# Substitutions in a minibinder against a DUF22 protein

The target was a DUF22 domain-containing protein from Methanobacteriales.

Target sequence: MRIITRLDAVKKELAQAKAEKLDFQVGSISGNLRAIIANEDMEFQSGNIKSIEIKEIPIPANYLSYLSGYGSNSYGHTLAVDEEIPLPLSMERKADHAMFAAAKDCEIKKDDLLGVLILLPVHLTH

Starting binder: HNVYPNELYVKEEDLPEFLELNREHRQEVQRLLDELARTDDPEEFQRIIRQIVRANERYLDESLRRFGPRGNEVRARRRRRQ

This is the structural model for those sequences.
């Protein structure tokens, strides 16, 4: 049985996962974690920031996406995905690129984990 | 009706606050990305990257704090007292 009391516990679990997608439920709590996965090879030097193609992540209508600080890659950080957080919430989106900042010289390979996106549904109520 | 801890609930009357939180976050990240693009110093590069990472984390935390179930309970209590 998995006990998830805080988002940091979920972030740690996903950071060690190799799955492209992890959905979870603990009691009545649910969440949508999406791995940010490189879809091309790309060379980086330390200090480079480049847009890299990722496996497409659909963002359904009435969801917002949030970058996790724990979707670790030992070579750098994903700073943004190619999508806006604009309203209206009724729009479907997709993320197909990530802005990756390398902290070390590296080659990112296709299928490498670059980070984690957290999808939260937004309920507009009257 | 079911209310889940990792979901956001925004009443029509609270929509301006929600939109402002989202706008403020986008503006902060854009400002930091602009600064990063002008940075030649490796130590400043790393400092700005950490600031962006922290800004993204704060945005998630604030969204859940204000518009998650607990935040909405606080708003409802406040409105009843006023």
């Amino acid at each position: 049985m998995r006990i998830i009391t805080r988002l940091d516990a979920v972030k740690k679990e996903l950071a060690q996962a190799k799955a492209e997608k992890l959905d979870f439920q603990v009691g009545s709590i649910s969440g949508n974690l999406r791995a940010i996965i490189a879809n091309e090879d790309m060379e980086f030097q330390s200090g480079n920031i480049k847009s890299i193609e990722i496996k497409e992540i659909p963002i359904p209508a009435n969801y917002l996406s949030y970058l996790s600080g724990y979707g670790s890659n030992s070579y750098g950080h994903t700073l943004a995905v190619d999508e806006e957080i604009p309203l209206p919430l009724s729009m479907e989106r997709k993320a197909d690129h990530a802005m990756f900042a390398a902290a070390k010289d590296c080659e990112i390979k296709k299928d490498d984990l670059l980070g984690v996106l957290i999808l939260l549904p937004v309920h507009l109520t009257h | 009706h079911n209310v889940y801890p990792n979901e956001l609930y925004v009443k029509e009357e609270d929509l301006p606050e929600f939109l402002e939180l989202n706008r403020e976050h986008r503006q902060e990240v854009q400002r930091l990305l602009d600064e990063l693009a002008r940075t030649d110093d490796p130590e400043e590069f790393q400092r700005i990257i950490r600031q962006i990472v922290r800004a993204n984390e704060r945005y998630l935390d604030e969204s859940l704090r204000r518009f998650g179930p607990r935040g909405n309970e606080v708003r409802a209590r406040r409105r009843r007292r006023q």

All structures and binding effects described here were computed, and none was measured.

## Asn6 to Asp and Leu64 to Val

The binder's Asn6, in a loop, lay against target Ile29, while its Leu64, in the second helix, packed on target Leu120. With Asp and Val in their places, binding was predicted to go down, so the starting design remained the parent, the base for further substitutions.

Asp6 traded the Ile29 contact for a backbone hydrogen bond with target Ser28, and the shorter Val64 only grazed Leu120. Lost packing at either site could explain the decline.

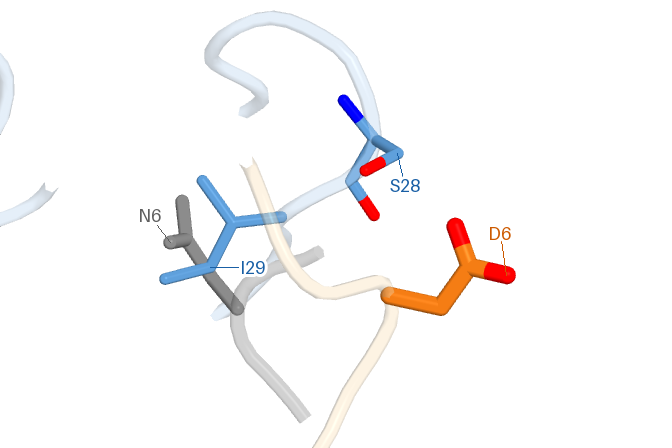
Asn6 to Asp near target Ser28 and Ile29, the old binder laid onto the new pose, with the old side chain gray, the new one orange and target residues blue. These views use one predicted model apiece and draw its polar contacts as dashes; the text counts only contacts that most of the models share.

## Leu8 to Phe and Phe45 to Ile

Leu8, in the binder's strand, packed on target Leu120 and Val122 and paired through its backbone with Pro121 and His123. Phe45, in the second helix, covered target Gly47 and Ile49. Predicted binding by the double variant fell far short of the parent's.

No reliable complex emerged. Phe might have crowded the strand pairing, or Ile might have covered less surface than the ring it replaced.

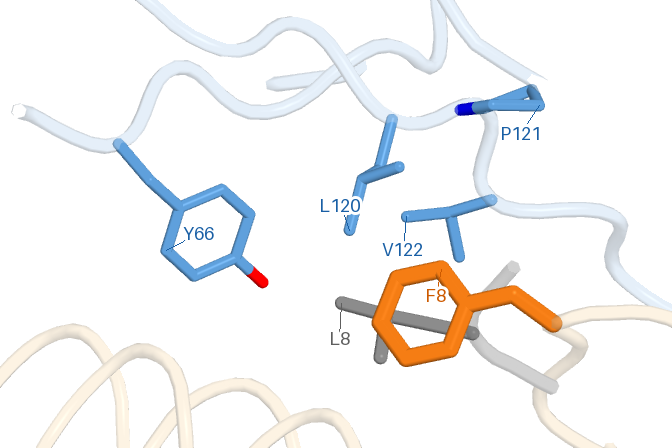
Leu8 to Phe with target Tyr66, Leu120, Pro121 and Val122.

## Pro5 to Trp and Leu64 to Val

The binder's loop residue Pro5 had no lasting target contact, and its Leu64 rested on target Leu120. Substituting both yielded a much looser predicted binder, which was discarded.

Its placement on the target was uncertain. Val64 had already appeared with a smaller loss, which suggested that exchanging the rigid proline for a bulky ring added to the damage.

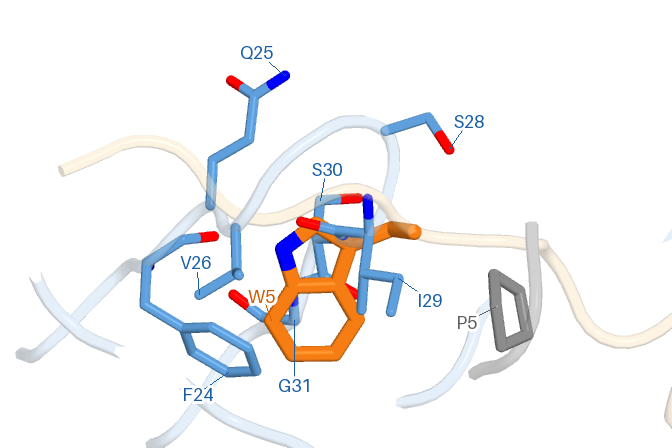
Pro5 to Trp, laid onto the earlier design's pose, near target Phe24, Val26, Ser28 and Ile29.

## Leu8 to Ser

This design changed only the binder's Leu8, the strand residue packed against target Leu120 and Val122. The predicted change in binding was a large decrease, and the parent was kept.

The model found no convincing pose. Serine could in principle make the same backbone hydrogen bonds, so the small polar side chain probably failed to supply the hydrophobic fit that supported them.

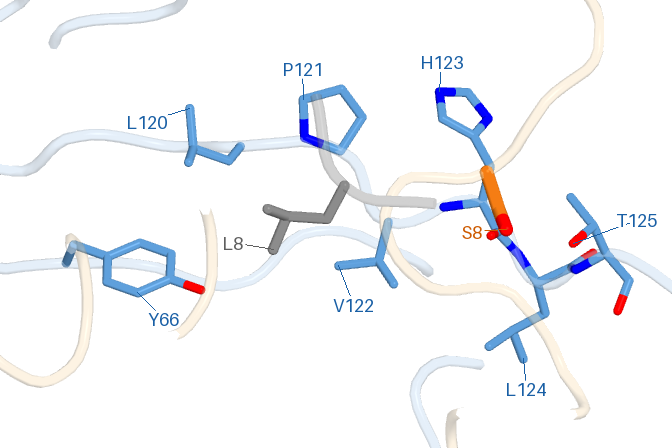
Leu8 to Ser, laid onto the earlier design's pose, with target Tyr66 and Leu120 through Thr125.

## Glu7 to Asp and Tyr59 to Phe

The binder's Glu7, just before the strand, packed on target Pro121 and His123 and hydrogen-bonded to the histidine. Tyr59, in the second helix, lay against target Tyr66. The pair of substitutions was computed to be about neutral for binding and was not carried forward.

Asp7 kept the contacts of Glu7, including the hydrogen bond, and Phe59 still met Tyr66. A shorter acid and a ring without its hydroxyl apparently sufficed.

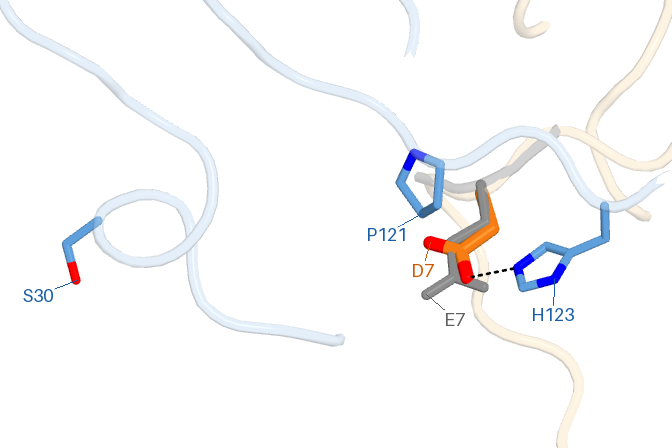
Glu7 to Asp with target Ser30, Pro121 and His123.

## Glu7 to Met and Phe18 to Trp

Glu7 provided the binder's side-chain link to target His123, and Phe18, in the first helix, packed on target Leu64 and Val122. When Met and Trp replaced them, predicted binding dropped sharply, and the parent stood.

The complex could not be modelled with confidence. Met lacked the carboxylate, and Trp may have been too large for the hydrophobic patch, but their effects could not be separated.

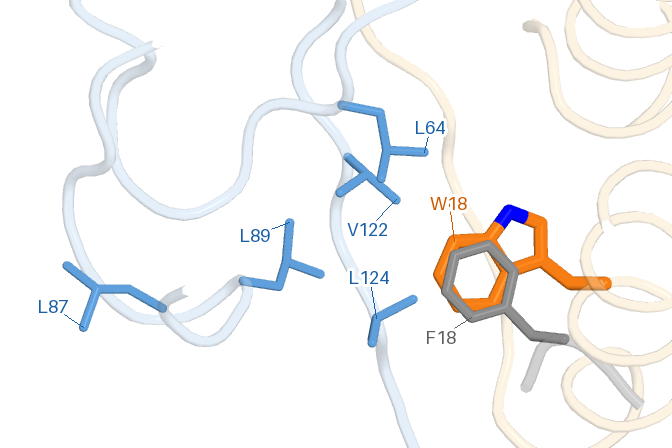
Phe18 to Trp among target Leu64, Leu87, Leu89, Val122 and Leu124.

## Glu7 to Gln and Phe18 to Gln

The same binder positions, facing target His123 and the Leu64 and Val122 patch respectively, both became glutamine. Modelled binding trailed that of the parent by a wide margin.

No dependable pose was found. Gln7 kept the length of glutamate without its charge, while Gln18 brought a polar amide to a nonpolar surface. Either could have been costly.

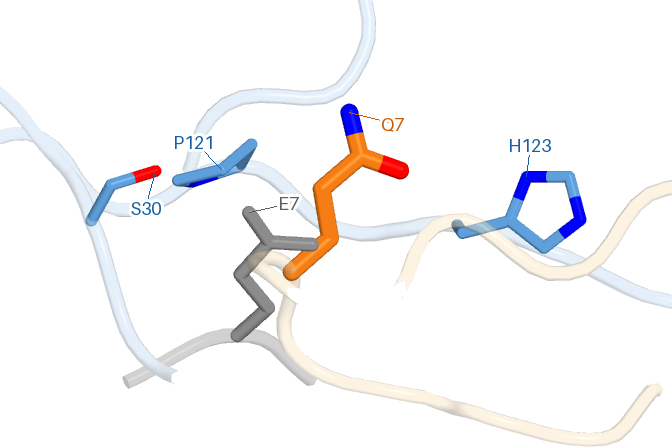
Glu7 to Gln beside target Ser30, Pro121 and His123.

## Glu7 to Trp and Leu60 to Tyr

The binder's Glu7 contacted target Pro121 and His123, and Leu60, in the second helix, packed on target Tyr66. Aromatic residues at both positions gave a far weaker predicted binder, which was set aside.

Without a trustworthy pose, the cause remained open. The acid was gone again, and either ring might have crowded its neighbours.

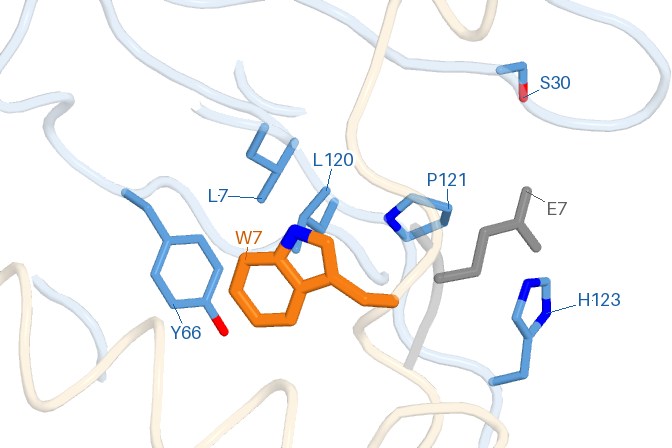
Glu7 to Trp, laid onto the earlier design's pose, near target Tyr66, Leu120, Pro121 and His123.

## Leu8 to Ala

Here the binder's Leu8, which rested on target Leu120 and Val122, was trimmed to a methyl group. The computed effect on binding was a steep decrease, leaving the parent unchanged.

As with serine, no credible complex formed. Being nonpolar was evidently not enough, and the side chain probably needed leucine's reach.

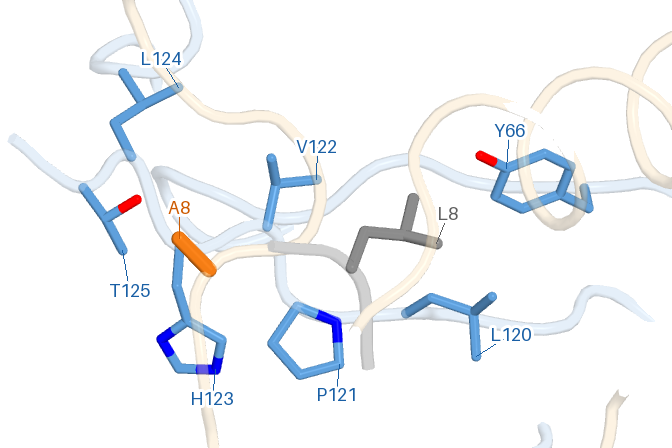
Leu8 to Ala, laid onto the earlier design's pose, with target Tyr66 and Leu120 through Thr125.

## Ala37 to Gln and Glu57 to Gln

Ala37, in the binder's first helix, made no consistent target contact. Glu57, in the second, touched target Gly69. Together the substitutions were predicted to stabilize binding, and this design became the parent.

Gln37 reached just far enough to brush target Ile49 and Met99, whereas Gln57 had no steady partner. The longer side chain or the removal of a negative charge may have helped, but such light contacts did not clearly explain the gain.

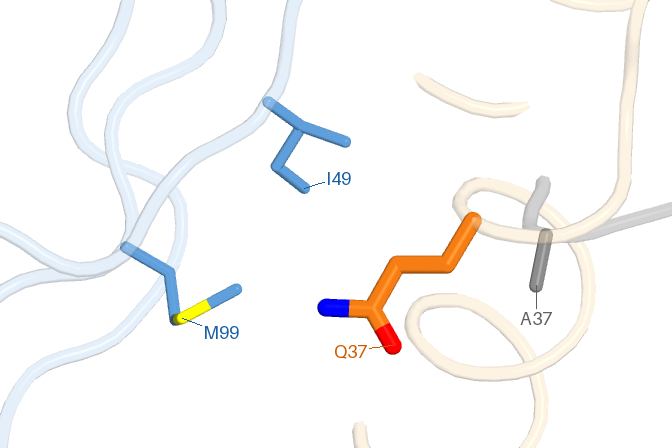
Ala37 to Gln near target Ile49 and Met99.

## Asn6 to Thr and Val10 to Leu

In the new parent, Asn6 packed on target Ile29 and hydrogen-bonded to the backbone of Ser28. The binder's Val10 paired through its backbone with target His123 and Thr125 and packed on Leu124. With Thr and Leu installed, binding was expected to go down, so neither was retained.

Thr6 touched target Ile29 and Leu120 and bonded to the Ser30 backbone. Leu10 kept the strand pairing but shifted from Leu124 to Val122. Meanwhile, binder Phe18 lost Val122 and binder Leu8 gained target Tyr66. Leu10 may have displaced Phe18, although Thr6 could also have contributed.

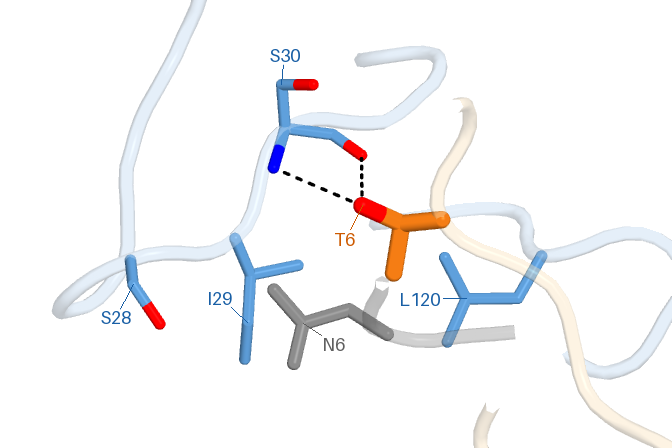
Asn6 to Thr with target Ser28, Ile29, Ser30 and Leu120.

## Asn6 to Gly

This substitution removed the binder side chain that met target Ser28 and Ile29. Predicted binding surpassed that of the parent, and Gly6 was carried forward.

Gly6 made a backbone-to-backbone hydrogen bond with target Ser30. Glycine adopts conformations that are difficult for Asn, Asp or Thr, so it plausibly let the loop settle closer to the target backbone.

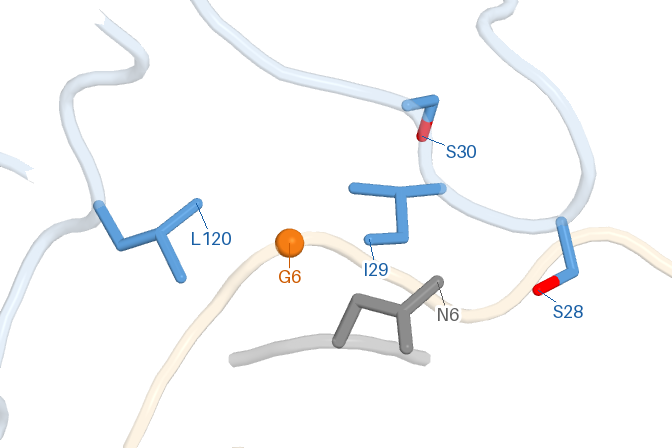
Asn6 to Gly with target Ser28, Ile29, Ser30 and Leu120.

## Leu8 to Phe

The parent's Leu8 now packed on target Tyr66 as well as Leu120 and Val122, with its backbone still paired to Pro121 and His123. Phenylalanine alone yielded a much looser predicted binder and was dropped.

The pose was again unreliable, this time without a substitution at position 45. Since Ser and Ala had also fared badly, the site appeared to require a close match in size and shape.

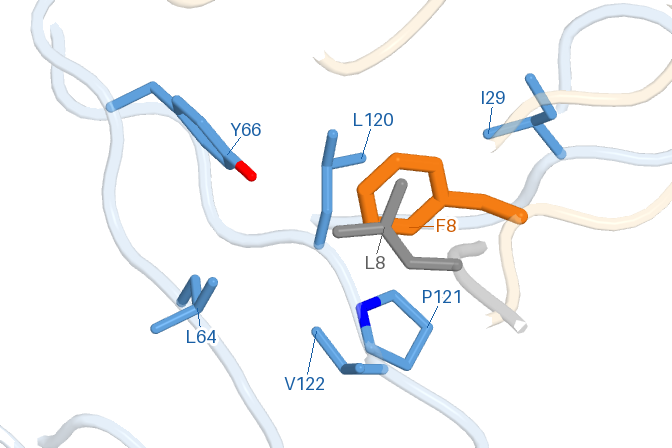
Leu8 to Phe among target Ile29, Leu64, Tyr66, Leu120 and Val122.

## Tyr4 to Pro and Glu7 to Tyr

The backbone of Tyr4, in the binder's loop, hydrogen-bonded to those of target Ser28 and Ser30. Glu7 packed on target Pro121 and bonded to His123. The modelled change in binding was a large decrease, and the parent was retained.

Pro4, which had no backbone NH to donate, lost steady contact. Tyr7 packed on target Ile29, Leu120 and Pro121 but gave up the His123 bond, and binder Leu64 lost Leu120. The added packing apparently could not offset these losses.

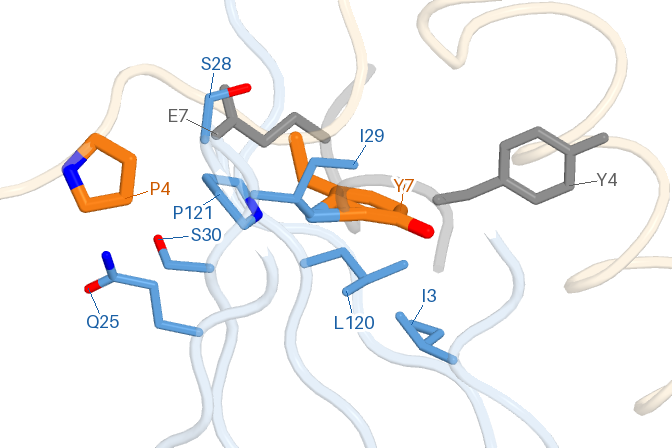
Glu7 to Tyr and Tyr4 to Pro near target Ser28, Ile29, Ser30, Leu120 and Pro121.

## Asn2 to Gln and Leu64 to Tyr

Asn2, near the binder's N terminus, only skimmed target Ser28, while binder Leu64 packed on target Ile29 and Leu120. This combination was computed to destabilize binding and was not adopted.

Gln2 had no persistent contact, and Tyr64 kept Ile29 but lost Leu120. The earlier Val64 had also drawn away from Leu120, suggesting that leucine fitted best, though position 64 was never changed alone.

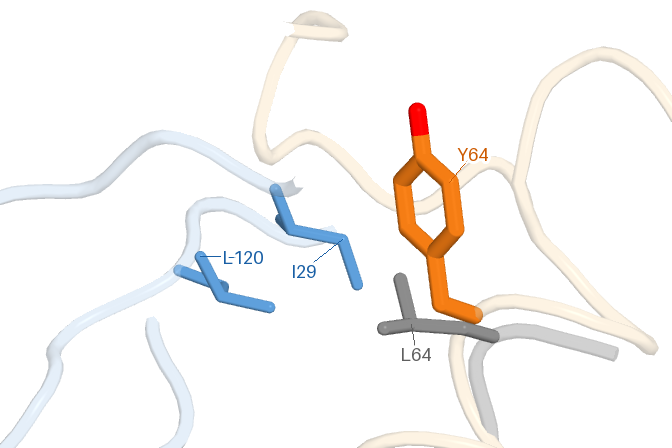
Leu64 to Tyr in the binder, with target Ile29 and Leu120.

## Val53 to Ile and Pro69 to Gly

Val53, in the binder's second helix, made only glancing contact with target His77 and Leu79. The binder's Pro69, in a loop, had no steady contact. With both substituted, binding was predicted to go up, and the design replaced the parent.

Ile53 packed on His77, probably thanks to its extra carbon. The new Gly69 stayed clear of the target but could have relaxed the loop, so neither substitution earned sole credit.

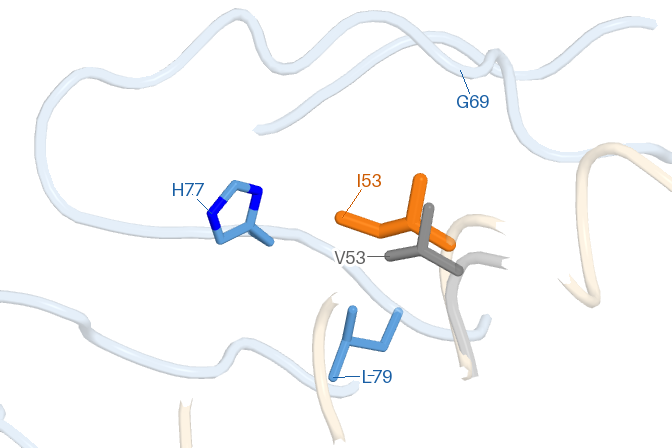
Val53 to Ile with target Gly69, His77 and Leu79.

## The final design

The best design carried Asn6 to Gly, Ala37 to Gln, Val53 to Ile, Glu57 to Gln and Pro69 to Gly. Its interface was modelled with confidence, and its predicted binding far exceeded that of the starting design.

Final binder: HNVYPGELYVKEEDLPEFLELNREHRQEVQRLLDELQRTDDPEEFQRIIRQIIRANQRYLDESLRRFGGRGNEVRARRRRRQ

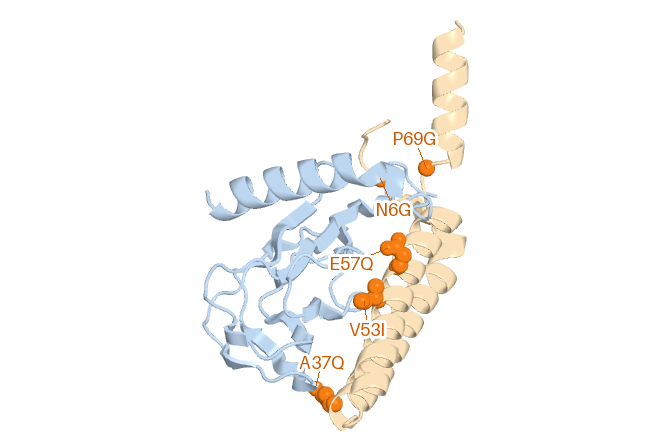
The whole final complex, with the target pale blue, the binder pale orange and side chains that differ from the start as orange spheres.

## What the target wanted from a binder

The predictions favored a binder strand paired with the target's Pro121 to Thr125 segment through the backbones of Leu8, Val10 and Glu12. The clearest side-chain requirement was leucine at position 8, against target Tyr66, Leu120 and Val122. Glycine was preferred at position 6. An acid at position 7, facing target His123, also appeared useful, although every replacement there came with a second substitution.

The helices supplied mostly hydrophobic packing. Binder Phe18 met target Leu64 and Val122, and binder Leu64 met target Leu120. Binder Tyr59, Leu60 and Ser63 gathered around target Tyr66. Binder Ile49, Ile52 and Ile53 covered the target's His77 and Leu79 patch, with binder Asn56 bonded to the Leu79 backbone. At the edge, binder Leu36 and Gln37 lay on target Ile49, and binder Phe45 on target Gly47 and Asn48. Several of these positions were never varied.

Overall, the predictions favored modest extensions where contact was loose or absent, as at positions 37 and 53. They argued against resizing Leu8 and, less conclusively, against replacing the binder's Val10, Phe18 or Leu64, removing the acid at position 7, or putting proline at position 4 or tryptophan at position 5.